The target is a PqqD family protein from Sphingomonas. Its binding site lies along the exposed edge of a β-sheet and takes in the neighbouring sheet face, loops and part of a helix.

Target sequence: MTAAVPPSIDDQTVIARNSGMIDAEIGGELVGLHLESGNCYGFNPTATRIWALIEQPTSFGDLCTALTAAFEVDDVTCRQDVALLINELNREGLITLNPA

Starting design, a 79-residue minibinder: MLREFFKFLKKIVRKKSEREGYPVVKFTFEEYIEEVAKEFGVSEEEVINYLKERSDYKNDPREFAIVLFEFFKEMMKKQ

Predicted complex (target, then binder):
């Protein structure tokens, strides 16, 4: 049974950017044009920071550790919020999720 | 002029973000055509015709992106 279940994200899940975005950071916020879809995307400051942290393939666990260390935020809340964003980026075709 | 183009795109993103409140906001190239037409006081049909004359936009999104930027540059010169 595999239909309709969102991809699992655990600490070993590797997050990698897909290619094909032309972007610029304006006032601390990224604006990008995704060439394959023709969609444009705007990222708030937090999403912009996460996008920068996955410039190279990065595990979910390492991503969350970096964010928690930088911002002194509750680990459980950070992981929930990051997972929601990562799933959204995956739905848009902007990233790939791979098991370790 | 590329940076001016992205500043314009950010203005559209910001307008939509204020209404939707999400960490990532998406707008389609159709929404871009609407906003460009409004910004420069031209019809959407005029924008579409410019793009169709200069690109095979259904089959080559990269070419479409270039022509879109060229249209923006031409409109900025007319202001």
């Amino acid at each position: 049974m595999t239909a309709a279940v969102p991809p699992s994200i655990d600490d070993q899940t590797v997050i990698a950017r897909n290619s094909g975005m032309i972007d610029a950071e304006i006032g601390g916020e990224l604006v990008g044009l995704h060439l394959e879809s023709g969609n444009c995307y705007g990222f708030n400051p937090t999403a912009t920071r996460i996008w920068a942290l996955i410039e190279q393939p990065t595990s979910f666990g390492d991503l969350c550790t970096a964010l928690t260390a930088a911002f002194e935020v509750d680990d459980v809340t950070c992981r929930q919020d990051v997972a929601l964003l990562i799933n959204e980026l995956n739905r848009e075709g902007l990233i790939t999720l791979n098991p370790a | 002029m590329l940076r001016e183009f992205f500043k314009f795109l950010k203005k559209i993103v910001r307008k939509k973000s204020e209404r939707e409140g999400y960490p990532v906001v998406k707008f389609t190239f159709e929404e871009y055509i609407e906003e460009v037409a409004k910004e420069f006081g031209v019809s959407e049909e005029e924008v579409i015709n410019y793009l169709k004359e200069r690109s095979d936009y259904k089959n080559d999104p990269r070419e479409f992106a270039i022509v879109l930027f060229e249209f923006f540059k031409e409109m900025m010169k007319k202001q």

All structures and binding effects below are computed, so experiments might tell a different story. Substitutions are always in the binder, and each variant is built on and compared with the working design, the best one so far.

## Variant 1

Q: What does Y32→L do in the binder's second helix?

A: The modelled interface improves greatly, and this becomes the working design. The tyrosine has no stable target contact, while leucine just reaches target L33 and C40. Binder L9 shifts from target C40 to L33, and V13 gains target V31, so the smaller residue may let its neighbours settle better.

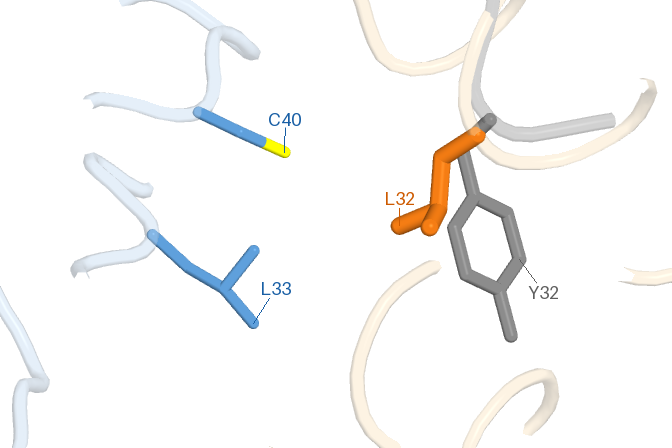
Y32→L near target L33 and C40, with the old side chain gray, the new one orange and target residues blue. Throughout, dashed lines are the polar contacts of just the one model drawn; the description keeps to bonds found in a majority of the models.

## Variant 2

Q: How does V13→L, in the first helix, fare?

A: Computed binding goes down sharply. Valine rests on target V31 and G42, whereas leucine lies against C40, Y41 and G42. Binder F27 loses its packing on target C40, suggesting that the longer side chain crowds it.

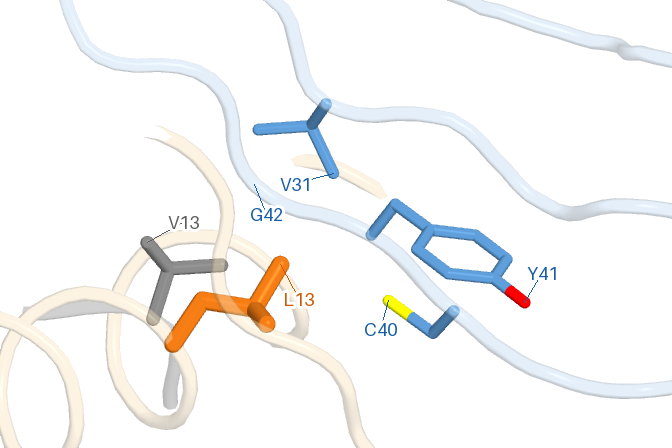
V13→L beside target V31, C40, Y41 and G42.

## Variant 3

Q: What follows from V13→F + P23→S + F29→Y?

A: The set is predicted to be strongly deleterious. F13 adds target C40 and Y41, and S23 keeps the loop's backbone hydrogen bond to target N44. However, Y29 loses phenylalanine's backbone bond to target G38, and binder F27 loses packing on target C40. No single cause is isolated.

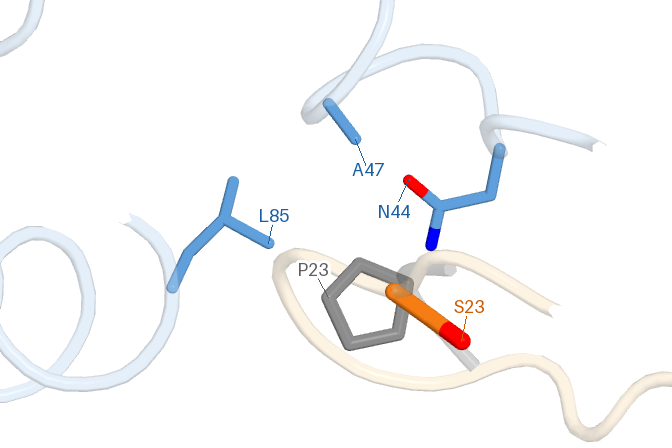
P23→S with target N44, A47 and L85.

## Variant 4

Q: What happens with V24→G + K26→T in the binder's strand?

A: The modelled interface deteriorates severely, and the binder cannot be placed reliably. In the working design, V24 touches target F43 and K26 forms a salt bridge with target E92. Glycine removes a side chain and favors strands less, while threonine removes the charge; either could matter.

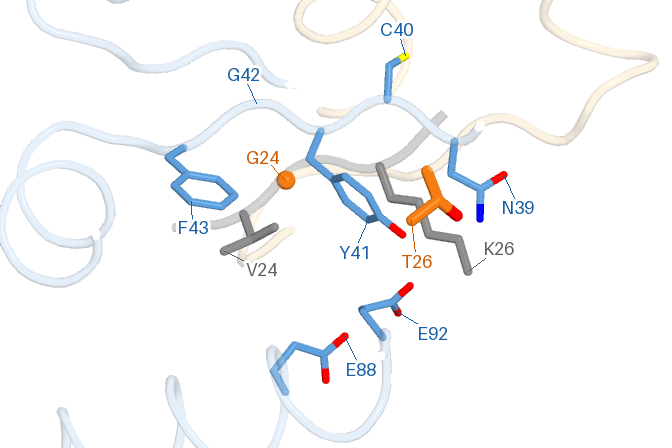
V24→G + K26→T near target Y41, F43 and E92.

## Variant 5

Q: What is the effect of Y22→N + V25→Q + L32→M?

A: The modelled interaction gets much weaker. N22 loses a faint contact with target N44, and Q25 keeps the backbone bond to target G42. M32 presses against target L33, N39 and C40, but binder L9 and V13 leave target V31, so the first helix may sit less well.

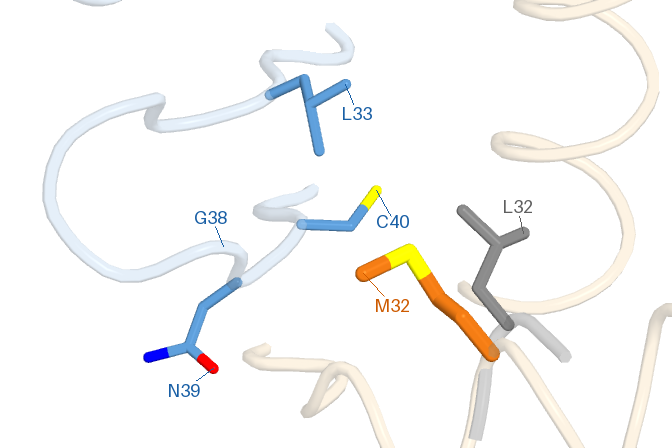
L32→M beside target L33, N39 and C40.

## Variant 6

Q: How does V13→L + Y22→R + V25→A compare?

A: Computed binding goes down. R22 gains a salt bridge with target E88 but sits near the like charge of target R91. A25 preserves the backbone pairing. With L13 present, binder F27 again loses its packing on target C40, a possible contributor.

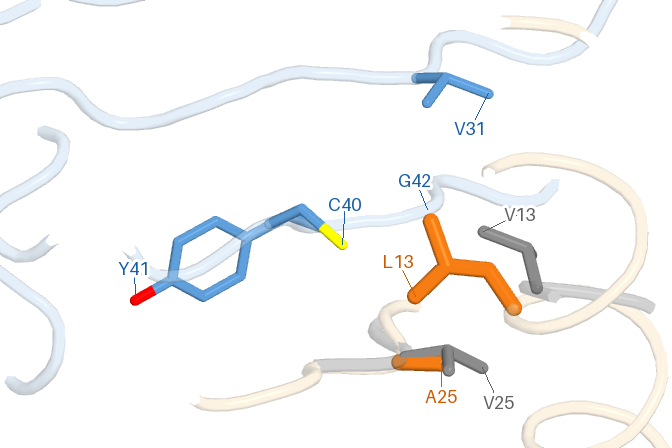
V13→L + V25→A with target V31, C40, Y41 and G42.

## Variant 7

Q: What does K26→V do on its own?

A: It is predicted to be highly deleterious. Valine still contacts target N39 and Y41, but it is short and uncharged, so the salt bridge to target E92 disappears. That loss is the likeliest reason, although packing also shifts elsewhere.

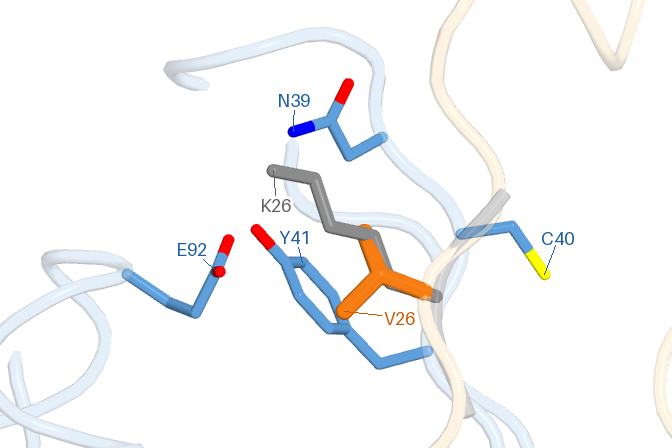
K26→V near target N39, Y41 and E92.

## Variant 8

Q: What comes of K7→D + P23→W?

A: The modelled interface deteriorates markedly. The short D7 only grazes target I26, where lysine lies against it. W23 keeps the backbone bond and spreads over target N44, T46, I50, D81 and L85. Binder V13, F27 and F29 all lose packing, so fitting the large ring may unsettle the rest.

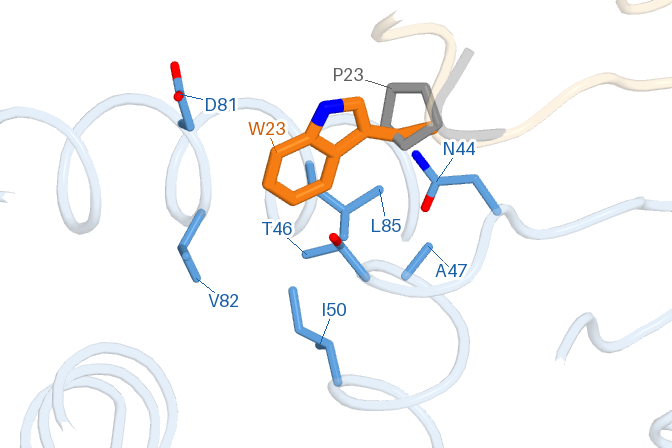
P23→W among target N44, T46, I50, D81 and L85.

## Variant 9

Q: How about R3→H + K7→W in the first helix?

A: The pair is predicted to be neutral. H3 gives up arginine's contact with target I26, while W7 covers that residue as lysine does. This edge of the interface seems to tolerate different side chains. The working design stays the same.

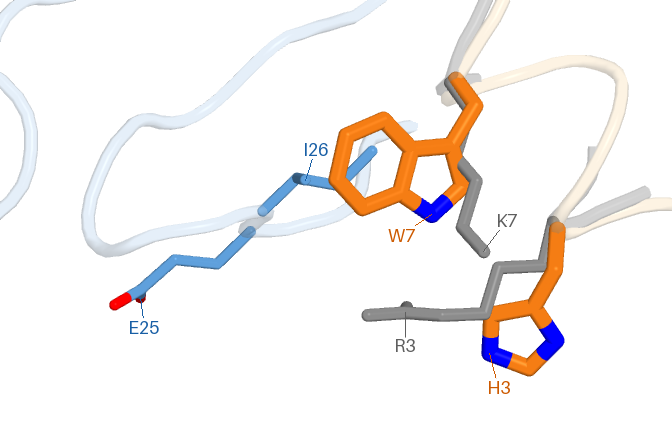
R3→H + K7→W beside target E25 and I26.

## Variant 10

Q: What results from F6→L + V24→E + V25→Y?

A: Computed binding goes down steeply, leaving no dependable bound structure. The set removes the F6 ring from target I22, D23, A24 and V31, and puts a charge where V24 meets target F43. Burying that charge could be costly, but the substitutions are not separated.

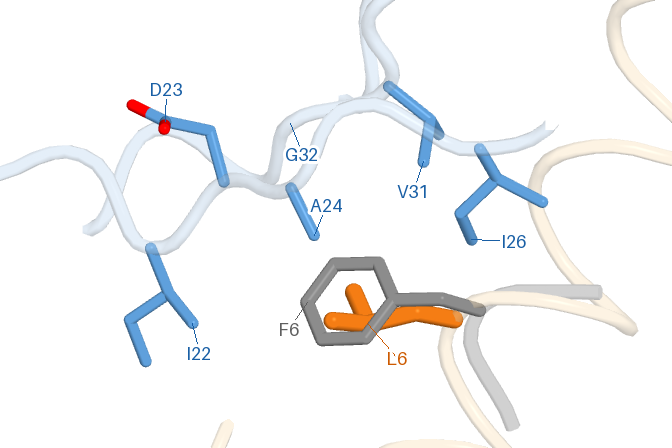
F6→L near target I22, D23, A24 and V31.

## Variant 11

Q: What does P23→N do in the loop before the strand?

A: Computed binding is essentially unchanged, and proline stays. Asparagine retains the backbone bond to target N44 and the contact with target L85. It adds a hydrogen bond to N44, which may do little more than replace one to water.

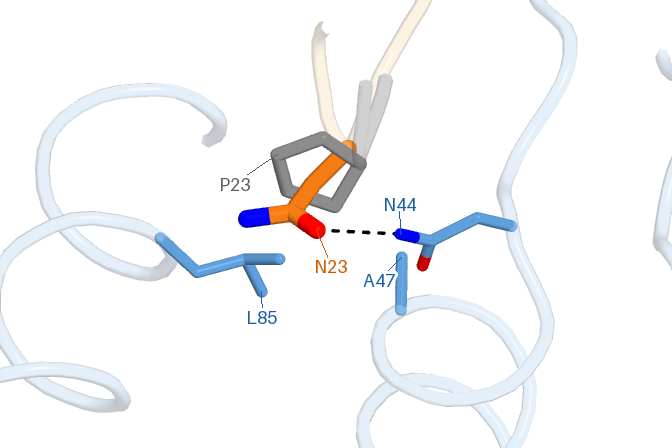
P23→N with target N44, A47 and L85.

## Variant 12

Q: Where does F5→I + F29→Y lead?

A: The modelled interaction gets far weaker. I5 loses a light touch on target L33. Y29 merely brushes target S37, G38 and N39, giving up the backbone bond to G38 and the packing on C40. Its added hydroxyl may fit poorly here, though I5 could also contribute.

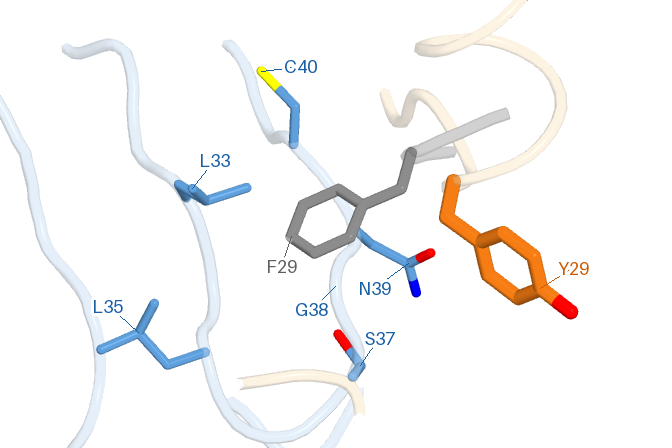
F29→Y beside target S37, G38, N39 and C40.

## Variant 13

Q: What is the outcome of V25→Q + K26→Y?

A: The pair is predicted to be very deleterious, and no trustworthy placement emerges. The new contacts are therefore unknown, but tyrosine cannot replace lysine's salt bridge to target E92. Losing the strand-favoring valine opposite target G42 may add to the cost.

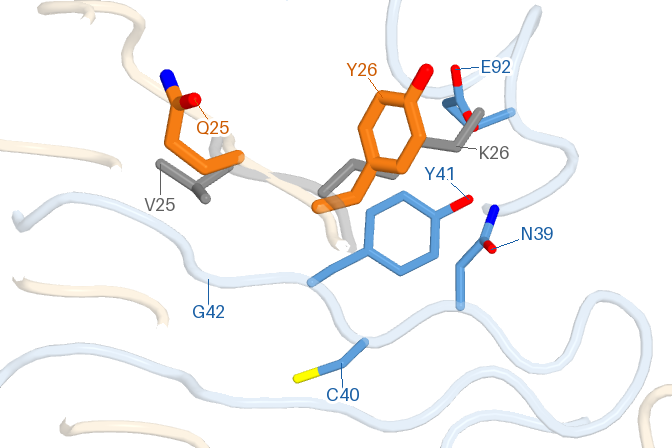
V25→Q + K26→Y near target Y41, G42 and E92.

## Variant 14

Q: How does V13→L + F27→L + A65→F fare?

A: Computed binding goes up, and all three enter the working design. L13 spans target V31, C40, Y41 and G42, while L27 keeps the backbone bond to target C40. In the fourth helix, F65 covers target L33, L35 and G38, a patch alanine hardly reaches. Since V13→L alone is predicted to be strongly deleterious, L27 may make room for it, or F65 may outweigh its cost.

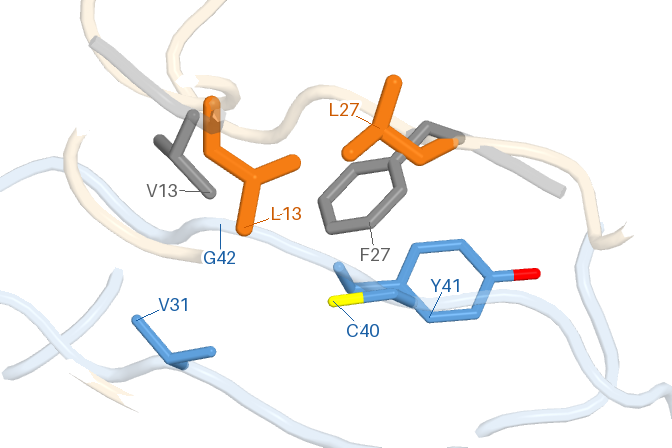
V13→L + F27→L with target V31, C40, Y41 and G42.

## Variant 15

Q: What happens with L9→A + L27→I?

A: The modelled interaction gets weaker. L9 sits against target V31 and C40, whereas alanine scarcely reaches V31. I27 adds packing on target C40, but probably cannot make up for the nonpolar bulk lost at position 9.

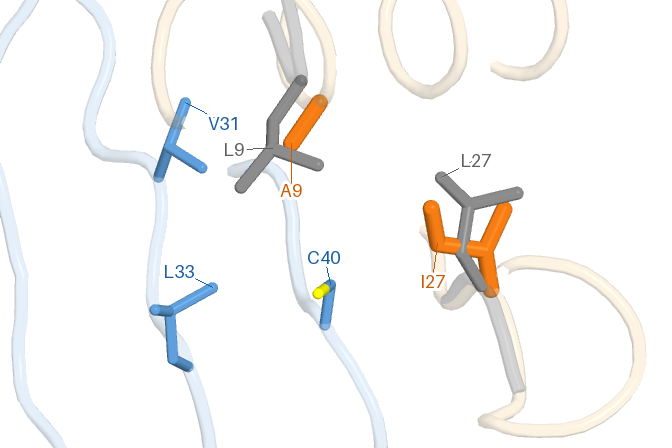
L9→A + L27→I beside target V31, L33 and C40.

## Variant 16

Q: What is the effect of F6→L + F29→Y?

A: The modelled interface holds about level, and neither is kept. L6 makes only light contacts where phenylalanine lies on target D23, A24, V31 and L33, and Y29 eases away from target G38. The contacts do not explain why this costs so little.

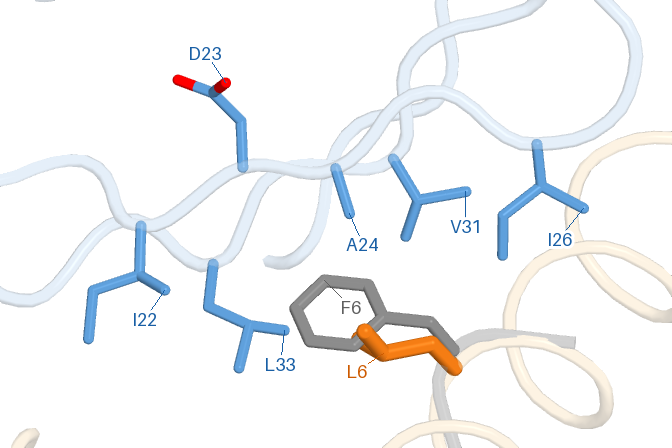
F6→L near target D23, A24, V31 and L33.

## Variant 17

Q: How does V24→I + T28→N + K38→E compare?

A: The set is predicted to be neutral and is not carried forward. I24 stays on target F43, L85 and L89 while trading Y41 for E88, a conservative change in a largely nonpolar spot. Binder position 28 still only skims the target, and binder position 38 makes no lasting contact with either charge.

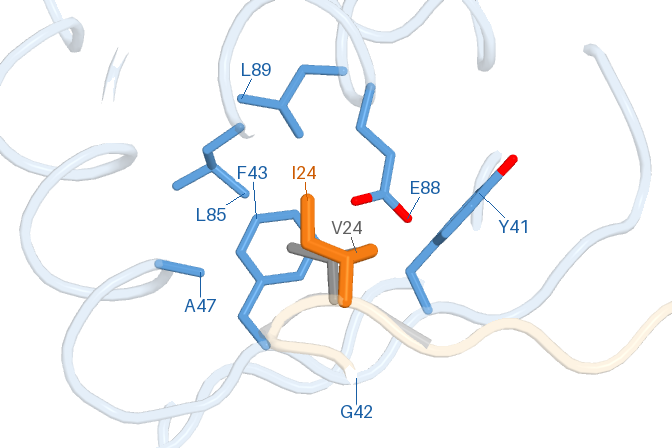
V24→I among target Y41, F43, L85, E88 and L89.

## Variant 18

Q: What comes of L27→F + F29→R + F64→L?

A: The modelled interface deteriorates. F27 keeps the backbone bond to target C40, R29 loses close packing on target G38, and position 64 remains marginal. Restoring F27 alongside binder L13 may bring back crowding, though the contacts do not show this directly.

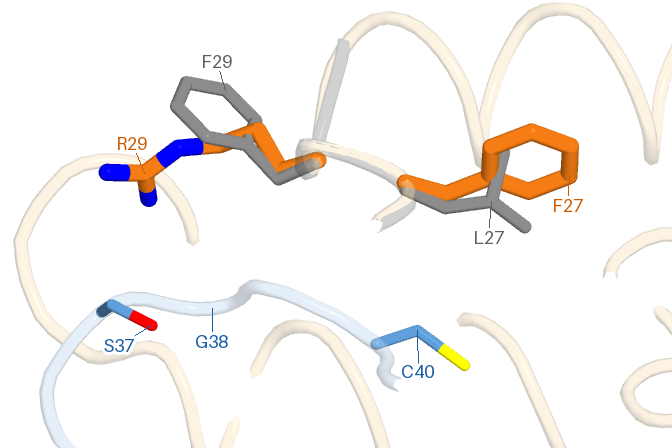
L27→F + F29→R with target S37, G38 and C40.

## Variant 19

Q: What does L9→V + F29→Q do?

A: The modelled interaction gets stronger, and both join the working design. V9 retains target V31 and C40, and Q29 retains target G38. Binder F5, F6 and F65 gain target L33, I22 and C40 respectively, although L13 leaves target V31 and R14 loses a salt bridge to target E29. The smaller side chains may let the helices sit closer, but neither can be credited alone.

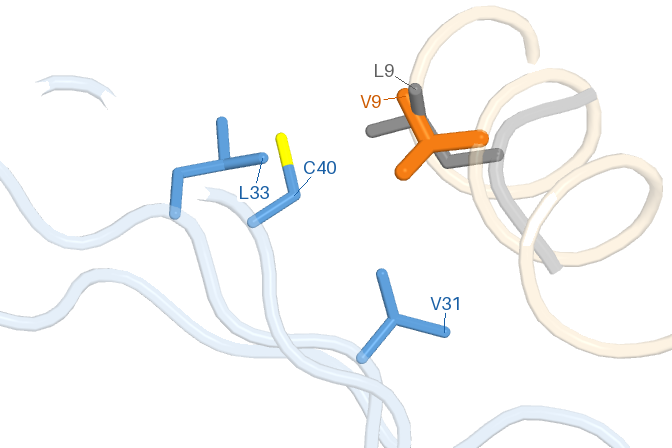
L9→V beside target V31, L33 and C40.

## The overall best

Variant 19 is the best design, with predicted binding far above that of the start. It carries L9→V + V13→L + F27→L + F29→Q + Y32→L + A65→F.

Final sequence: MLREFFKFVKKILRKKSEREGYPVVKLTQEELIEEVAKEFGVSEEEVINYLKERSDYKNDPREFFIVLFEFFKEMMKKQ

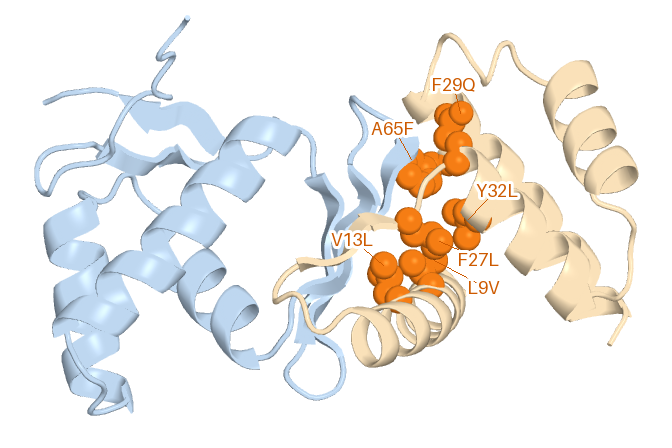
The final complex, with the target pale blue, the binder pale orange and side chains that differ from the start as orange spheres.

## What this target wants

The predictions favor a binder that extends the target's sheet, with the backbone at positions 23, 25 and 27 hydrogen-bonded to target N44, G42 and C40. Proline or asparagine serves at 23. Position 24 suits valine or isoleucine against target F43, L85 and L89, and position 26 suits lysine, which reaches target E92.

On the sheet face, they favor nonpolar side chains of matched size around target V31, L33 and C40: valine or leucine at binder position 9, leucine at 32, and leucines at 13 and 27 together with phenylalanine at 65. Binder F6 covers target I22 to A24, though leucine is tolerated there in one combination.

The predictions argue against removing the charge at 26, keeping tyrosine at 32, or enlarging 13 while F27 and A65 remain. Glycine or glutamate at 24, alanine at 9 and replacements for V25 also look unfavorable, although each appears only alongside other substitutions.